Designing a nanobody against a DUF4325 domain-containing protein

Target, a bacterial DUF4325 domain-containing protein: MNKKPEIIINIYDYAGSFAENKDVARTIREKYLFPALKEGKHVILDYSKVDSTTQSFTHALISSAIKNFKEDFFNIVSFKSCTETVRDIIGIVTEYMQKHI

Starting nanobody, numbered sequentially along its chain: DVQLVESGGGLVQAGGSLRLSCAASGFTFSSSTMYWGRQAPGKGREWVSGILSDGSVTAYASSVKGRFTISRDNAKNTLYLQMNNLKPEDTALYYCVKRVYDSSGDEFTLRYKDYWGQGTQVTVSS

Predicted starting complex, target first:
């Protein structure tokens, strides 16, 4: 049974249209993403109104979560309303991070 | 069908240079993040470098940073890897790679499938 509550994290609300501040990413991660993942809640990272991001923001937001939760992260976290640029950056950070294992 | 055809490999002396090419077809190349991988004899596959669909961001493994340059020509559906100051440890079969993430509607996850070409051999002699 996988009927756990859904959590929506609106990136724009914290980081604006250019999601680049690493400290903001760390705050989102610690306050919202990690608690939800520890409880096994499904998480949507909603990038509505976010035009662009950076590798450093994305790394700060998701890399330790991927490392700590592994396959669970891939099953219960999704990315919504990403521009092609944002989606591409998420992909490259994920690929780069997996090289450390 | 996704088709990735690498070329430009060969035998080169240490300190030399090579430029690899990857001809891509069967998908919208200009909308795809691409990367290079390699496999040395008797070793596992290693990620080398990646590039965003518009070329605006590149990334490199620490072992090649400063020596290799990834680039793309979206008008020609071609991915490149310029390899300078080559070392014997760069000897490997080099692959062009396309990663496809699982998606539905306007959502995607990081579950993926990779498409690899047949590879092009680079051999660096001392």
């Amino acid at each position: 049974m996988n009927k756990k509550p859904e959590i929506i994290i609106n990136i724009y609300d914290y980081a604006g249209s250019f999601a680049e501040n690493k400290d903001v990413a760390r705050t989102i991660r610690e306050k919202y993403l990690f608690p939800a993942l520890k409880e096994g809640k499904h998480v949507i990272l909603d990038y509505s109104k976010v035009d662009s991001t950076t590798q450093s923001f994305t790394h700060a937001l998701i890399s330790s979560a991927i490392k700590n939760f592994k396959e669970d992260f891939f099953n219960i976290v999704s990315f919504k309303s990403c521009t092609e640029t944002v989606r591409d950056i998420i992909g490259i950070v994920t690929e780069y991070m997996q090289k450390h294992i | 069908d996704v088709q990735l055809v690498e070329s430009g490999g060969g035998l080169v002396q240490a300190g030399g240079s090579l430029r690899l090419s990857c001809a891509a077809s069967g998908f919208t190349f200009s909308s795809s993040t691409m990367y290079w991988g390699r496999q040395a004899p008797g070793k596992g596959r290693e990620w080398v470098s990646g590039i965003l669909s518009d070329g605006s961001v590149t990334a490199y493994a620490s072992s090649v940073k400063g020596r290799f340059t990834i680039s793309r020509d979206n008008a020609k559906n071609t991915l490149y890897l310029q390899m300078n100051n080559l070392k014997p440890e760069d000897t490997a079969l080099y692959y062009c790679v396309k990663r496809v993430y699982d998606s539905s509607g306007d959502e995607f996850t990081l579950r993926y499938k990779d498409y690899w070409g047949q590879g092009t051999q680079v051999t660096v002699s001392s």

All structures and effects on binding described here come from computational prediction, not from experiment.

1. Problem: What does D106→N do in the binder's CDR3? Solution: The modelled interface holds steady, so the starting design remains the parent sequence. Asparagine loses the salt bridge to target K80 but still packs against it and keeps the hydrogen bonds to target S81. The charge appears dispensable.

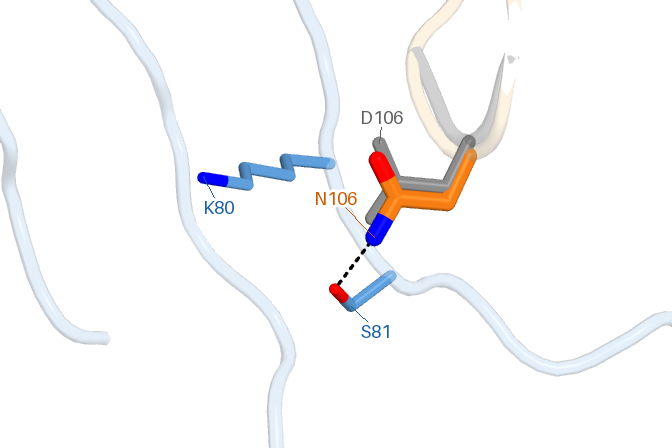
D106→N beside target K80 and S81, with the old side chain gray, the new one orange and target residues blue. Each close-up shows one of several predicted models, with close polar atoms joined by dashes; the discussion ignores those that don't recur across predictions.

2. Problem: How does S103→V, also in CDR3, fare? Solution: The modelled interface is essentially unchanged, and the mutation is dropped. Serine only grazes target R87, and valine finds no lasting partner. Binder R99's hydrogen bond to target Q98 and binder D106's salt bridge disappear without evident cost.

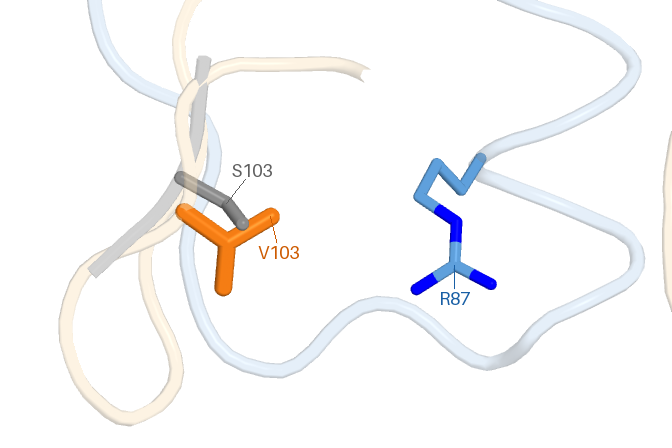
S103→V near target R87.

3. Problem: What if CDR3 takes T109→K, L110→G and R111→F together? Solution: The modelled interface deteriorates, and the parent sequence stays. The variant has no reliable pose. In the parent, T109 rests on target S78, R111 contacts target F74 and N75, and L110 packs among target F73, F74, F79 and T94. Glycine cannot fill that largely hydrophobic site, though any of the three mutations could be responsible.

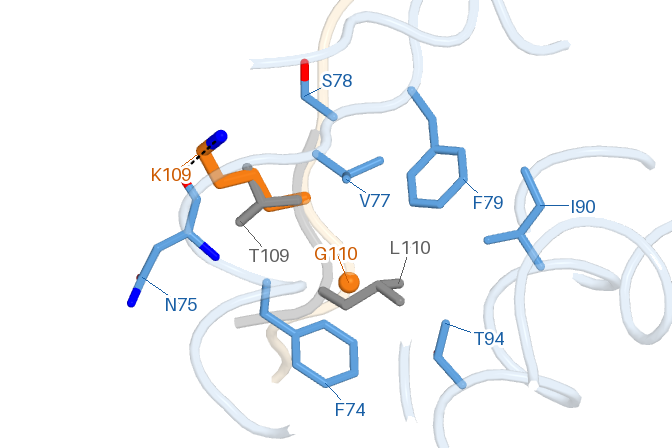
L110→G and T109→K with target F74, S78, F79 and T94.

4. Problem: Can F108→L be accommodated in CDR3? Solution: The modelled interface deteriorates, so phenylalanine stays. F108 pairs its backbone with the target strand at F79 and packs against target F79, C82, R87 and I90. The leucine variant cannot be placed confidently, which suggests that this site needs a larger or aromatic side chain.

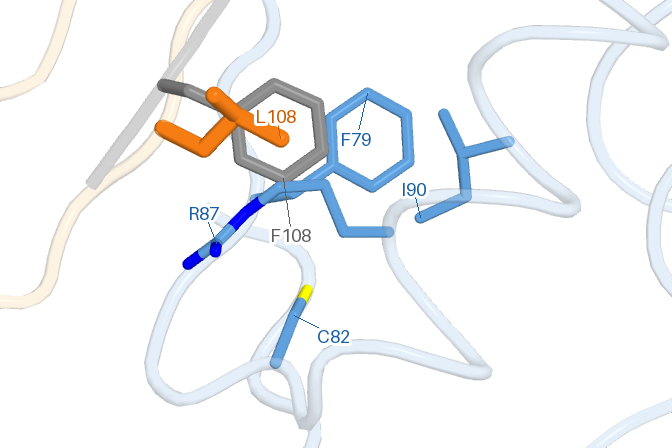
F108→L among target F79, C82, R87 and I90.

5. Problem: What follows from S31→F and T33→W in CDR1, with F108→Q? Solution: The modelled interface deteriorates sharply, and the variant, lacking a dependable pose, is discarded. S31 only brushes target E84, but T33 hydrogen-bonds to target D88 and packs on target I92. Tryptophan may crowd that spot, while polar glutamine seems ill suited to F108's site. Their effects cannot be separated.

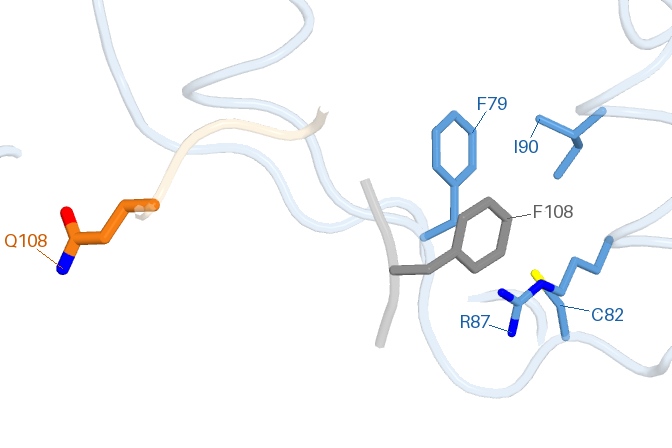
F108→Q, overlaid on the parent's pose, with target F79, C82, R87 and I90.

6. Problem: What about V57→Y in CDR2? Solution: The modelled interface is about the same, and valine is retained. Valine packs against target Q55, whereas tyrosine hardly reaches it, so the extra bulk apparently goes unused.

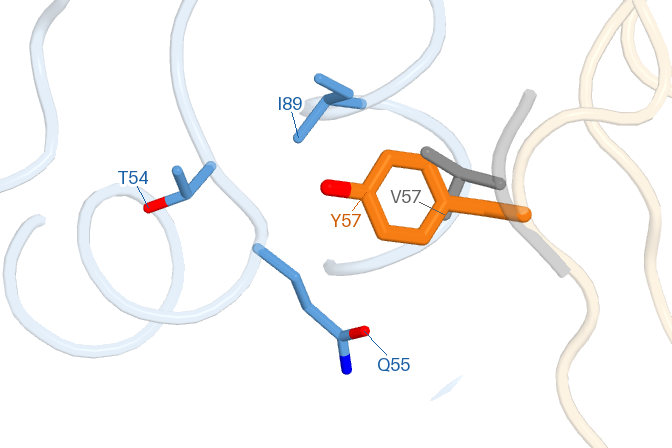
V57→Y near target T54, Q55 and I89.

7. Problem: How do S31→R, F108→Q and T109→I behave together? Solution: A large deterioration of the modelled interface rules this variant out, and no trustworthy pose emerges. Arginine might have suited nearby target E84, but the variant also removes F108's ring and alters the residue lying on target S78. Losing the ring is a plausible cause, given variant 4, although it is not isolated here.

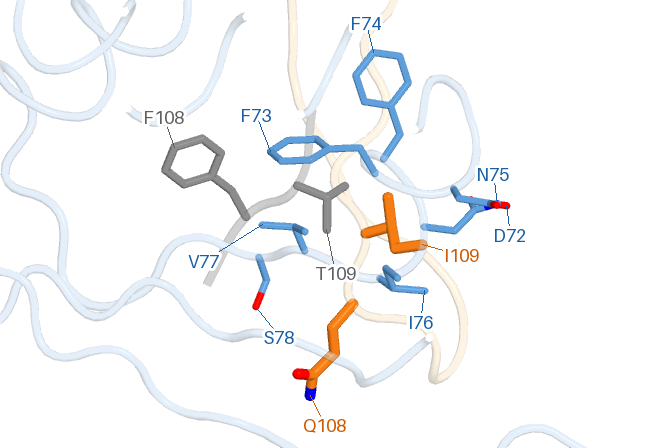
F108→Q and T109→I, overlaid on the parent's pose, near target F73, F74, V77 and S78.

8. Problem: What happens with Y35→I in CDR1, plus S53→H and V57→N in CDR2? Solution: The modelled interface improves, and this variant becomes the parent sequence. I35 packs on target E95 as tyrosine did. H53 keeps a hydrogen bond to target D88 and adds packing on target E84, while N57 turns simple contact with target Q55 into a hydrogen bond. Elsewhere, binder T58 and Y101 gain hydrogen bonds to target Q55 and E95, respectively, and framework W47 reaches target I101. Better pairing with these polar helical surfaces may explain the gain, but no single mutation can claim it.

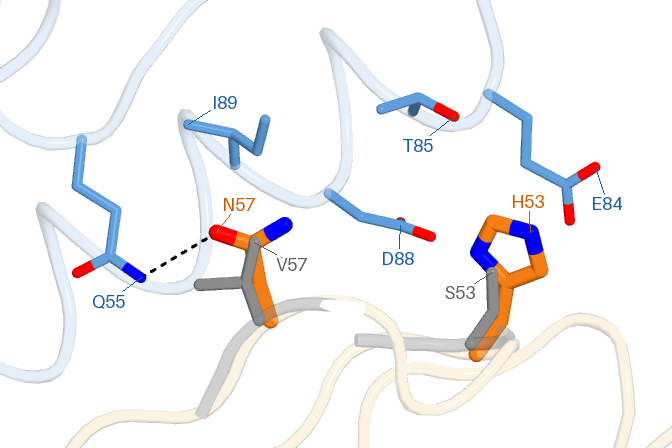
S53→H and V57→N with target Q55, E84, T85, D88 and I89.

9. Problem: What is the effect of Y101→N in CDR3? Solution: The modelled interface shows no real change, and tyrosine stays. Its packing on target G91 and hydrogen bonds to that residue's backbone and to target E95 vanish, leaving asparagine just skimming target R87. Other contacts come and go, and gains such as binder N57 packing on target I92 may compensate.

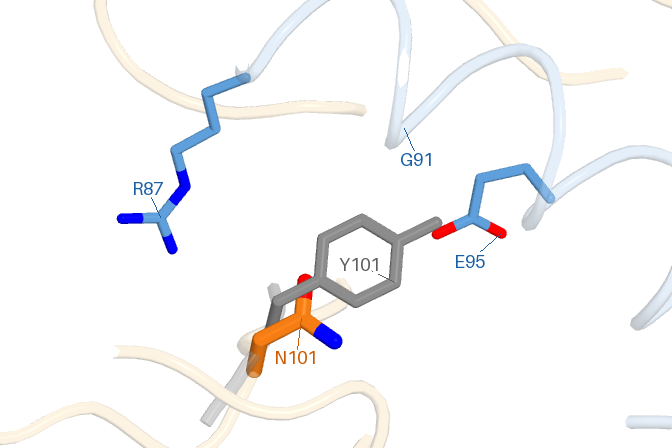
Y101→N with target R87, G91 and E95.

10. Problem: Where do N57→L in CDR2 and E107→S and L110→F in CDR3 lead? Solution: The modelled interface deteriorates severely, and none is kept. The variant's pose is uncertain. Leucine cannot reproduce N57's hydrogen bond to target Q55, serine may be too short for E107's contacts with target S78 and K80, and phenylalanine may overfill L110's site. Any or all could matter.

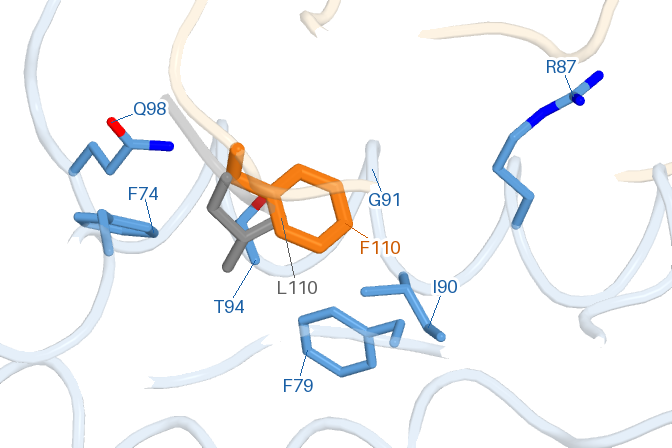
L110→F with target F74, F79, I90 and T94.

11. Problem: How does the binder respond to D106→W? Solution: Its modelled interface deteriorates greatly and no convincing pose remains, so aspartate stays. Since asparagine is tolerated, lost charge is an unlikely explanation. More probably, the bulky ring disrupts the close hydrogen bonding to target S81 beside K80.

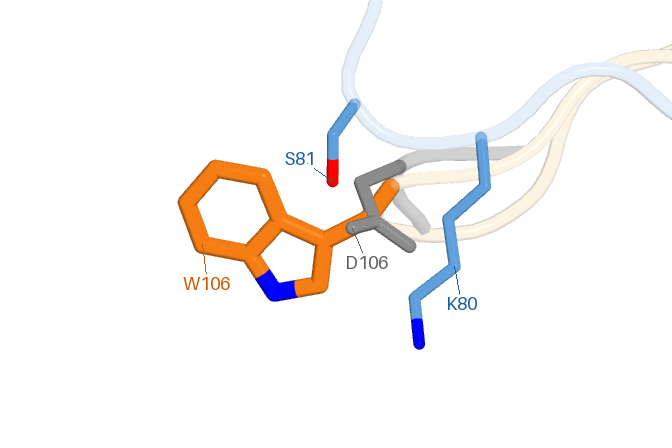
D106→W beside target K80 and S81.

12. Problem: What does L110→P do on its own? Solution: The modelled interface deteriorates steeply, and the parent sequence stands. The model cannot settle on a pose. Proline lacks leucine's reach toward target F73, F74, F79 and T94, and its constrained backbone may also distort CDR3.

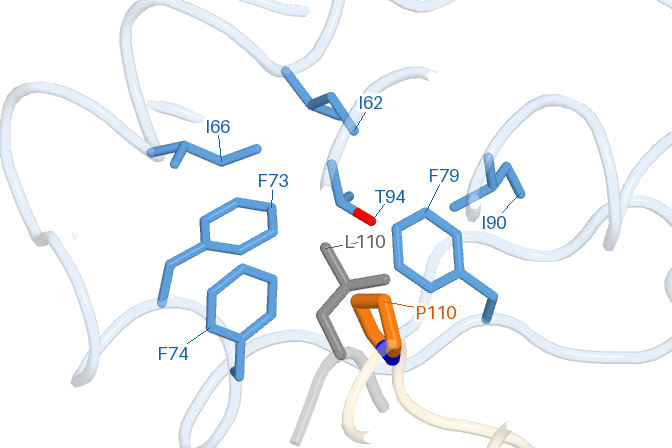
L110→P among target F73, F74, F79 and T94.

13. Problem: Does S32→N in CDR1 make a difference? Solution: The modelled interface improves, and the mutation joins the parent sequence. Neither serine nor asparagine touches the target consistently, so the contacts do not explain the gain.

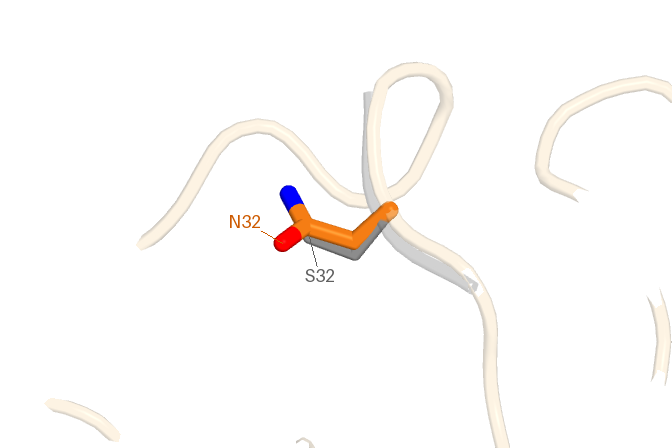
S32→N, with no target residue close enough to be drawn.

14. Problem: What comes of I35→Y and H53→S, combined with T109→G in CDR3? Solution: The modelled interface deteriorates heavily, and the variant is set aside without a credible pose. The first two mutations restore starting residues facing target E95 and D88. Because the starting design accommodates both, suspicion falls on glycine, which removes the side chain on target S78 and may loosen CDR3. That mutation is not tested alone.

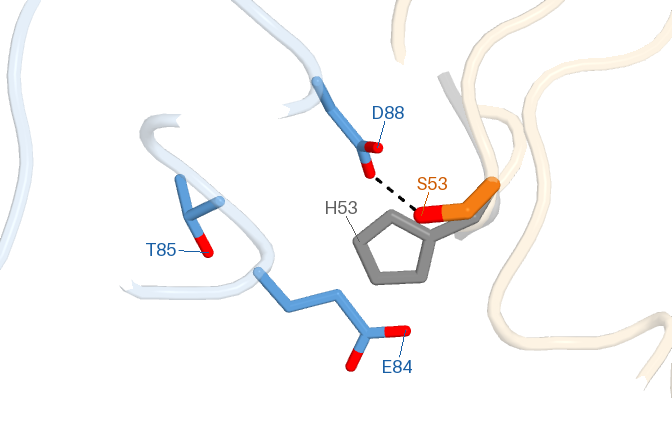
H53→S with target E84, T85 and D88.

15. Problem: How does L110→I, a swap between isomers, turn out? Solution: The modelled interface deteriorates drastically, so leucine is kept. The variant yields no reliable pose. Isoleucine matches leucine in size and hydrophobicity but branches nearer the backbone, suggesting that the site formed by target F73, F74, F79 and T94 selects for shape.

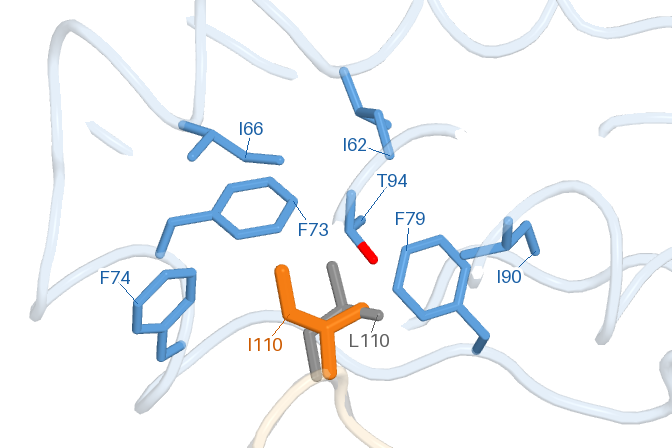
L110→I among target F73, F74, F79 and T94.

16. Problem: What results from T58→L in CDR2 with E107→Q and L110→N? Solution: The modelled interface suffers a major deterioration, leaving the pose unresolved and the parent sequence in place. T58 binds target Q55 through its backbone, and glutamine could in principle keep E107's hydrogen bond to target S78. A polar amide in L110's hydrophobic site is therefore the likeliest problem, though this is an inference.

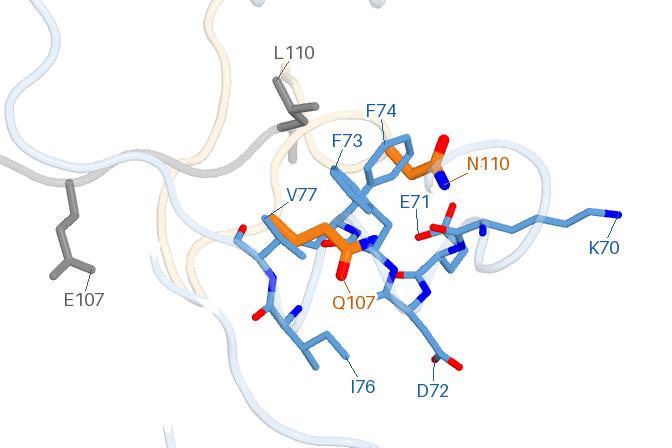
L110→N and E107→Q, overlaid on the parent's pose, near target F73, F74 and V77.

17. Problem: And how does L52→I fare in CDR2? Solution: The modelled interface improves greatly, giving a new parent sequence. Both isomers pack on target D88 and I92, and the new contacts appear nearby. Binder S31 now hydrogen-bonds to target E84 and, through a backbone interaction, R87, while binder H53 packs on target T85. Isoleucine's branching may seat CDR1 and CDR2 more snugly against this helix.

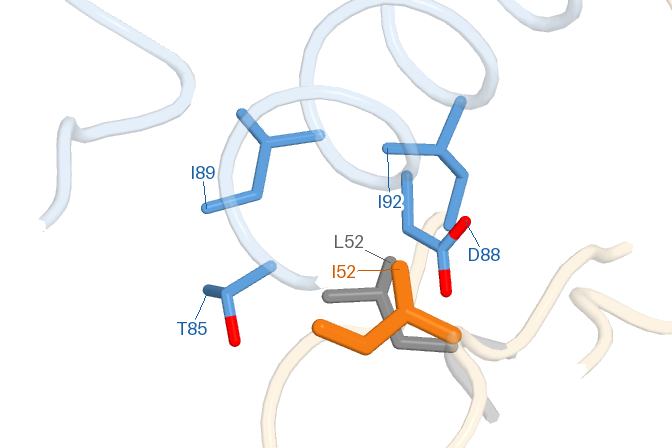
L52→I with target T85, D88, I89 and I92.

18. Problem: What does Y112→W bring to CDR3? Solution: The modelled interface stays level, and the mutation is not adopted. Tyrosine makes only glancing contact with target Q98, whereas tryptophan packs on target F74, and framework R45 gains a backbone hydrogen bond to target H100. These added contacts bring no clear predicted benefit.

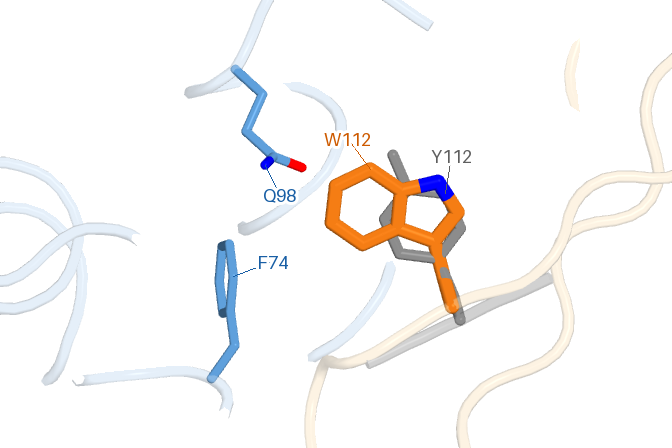
Y112→W with target F74 and Q98.

19. Problem: How does F108→W compare with the parent sequence? Solution: The modelled interface is comparable, so phenylalanine remains. Tryptophan preserves the backbone pairing with target F79 and the packing on target F79, C82, R87 and I90, with some reshuffling around target K80. Set beside the leucine variant, this suggests that the site prefers an aromatic ring and has room for a larger one.

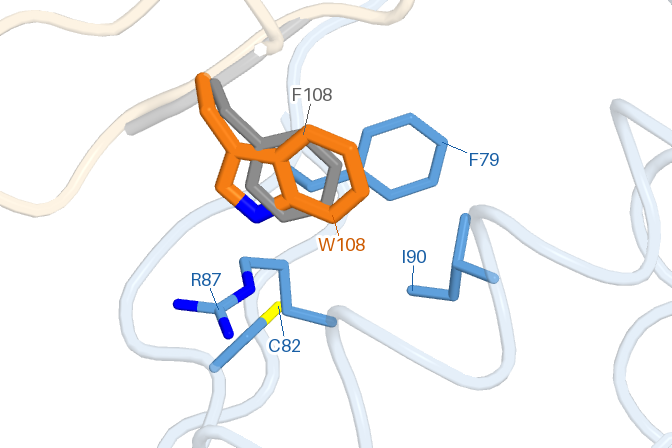
F108→W among target F79, C82, R87 and I90.

The best design overall is variant 17, which carries S32→N, Y35→I, L52→I, S53→H and V57→N. Its modelled interface is confidently placed and greatly improved over the start.

Final sequence: DVQLVESGGGLVQAGGSLRLSCAASGFTFSSNTMIWGRQAPGKGREWVSGIIHDGSNTAYASSVKGRFTISRDNAKNTLYLQMNNLKPEDTALYYCVKRVYDSSGDEFTLRYKDYWGQGTQVTVSS

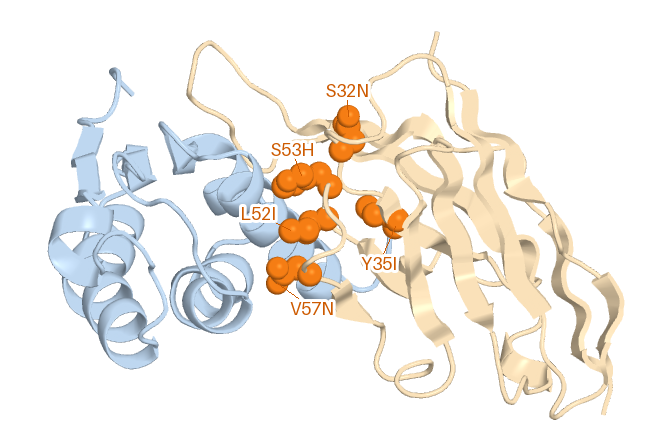
The final complex, with the target pale blue, the binder pale orange and the side chains that differ from the start as orange spheres.

What does this target want from a binder? The predictions favor a CDR3 that pairs with the target strand at F79 and anchors two hydrophobic side chains beside it: phenylalanine or tryptophan at binder position 108, and leucine at 110. Binder position 106 suits a small polar residue, aspartate or asparagine, that can hydrogen-bond to target S81.

Along the target helix bearing E84, D88 and I92, the predictions favor isoleucine at binder position 52, flanked by hydrogen-bonding residues at 31, 33 and 53. Binder I35, H53 and N57 are favored as a set, with N57 bonding to target Q55, and binder N32 helps without a steady contact. Framework W47 extends the packing toward the target's C-terminus.

The mutations to avoid, by these predictions, are leucine at binder position 108, isoleucine or proline at 110, and tryptophan at 106. Every combination that alters binder position 109 or 110, or puts glutamine at 108, also fares poorly. Binder positions 101, 103 and 112 tolerate the replacements tried but gain nothing from them.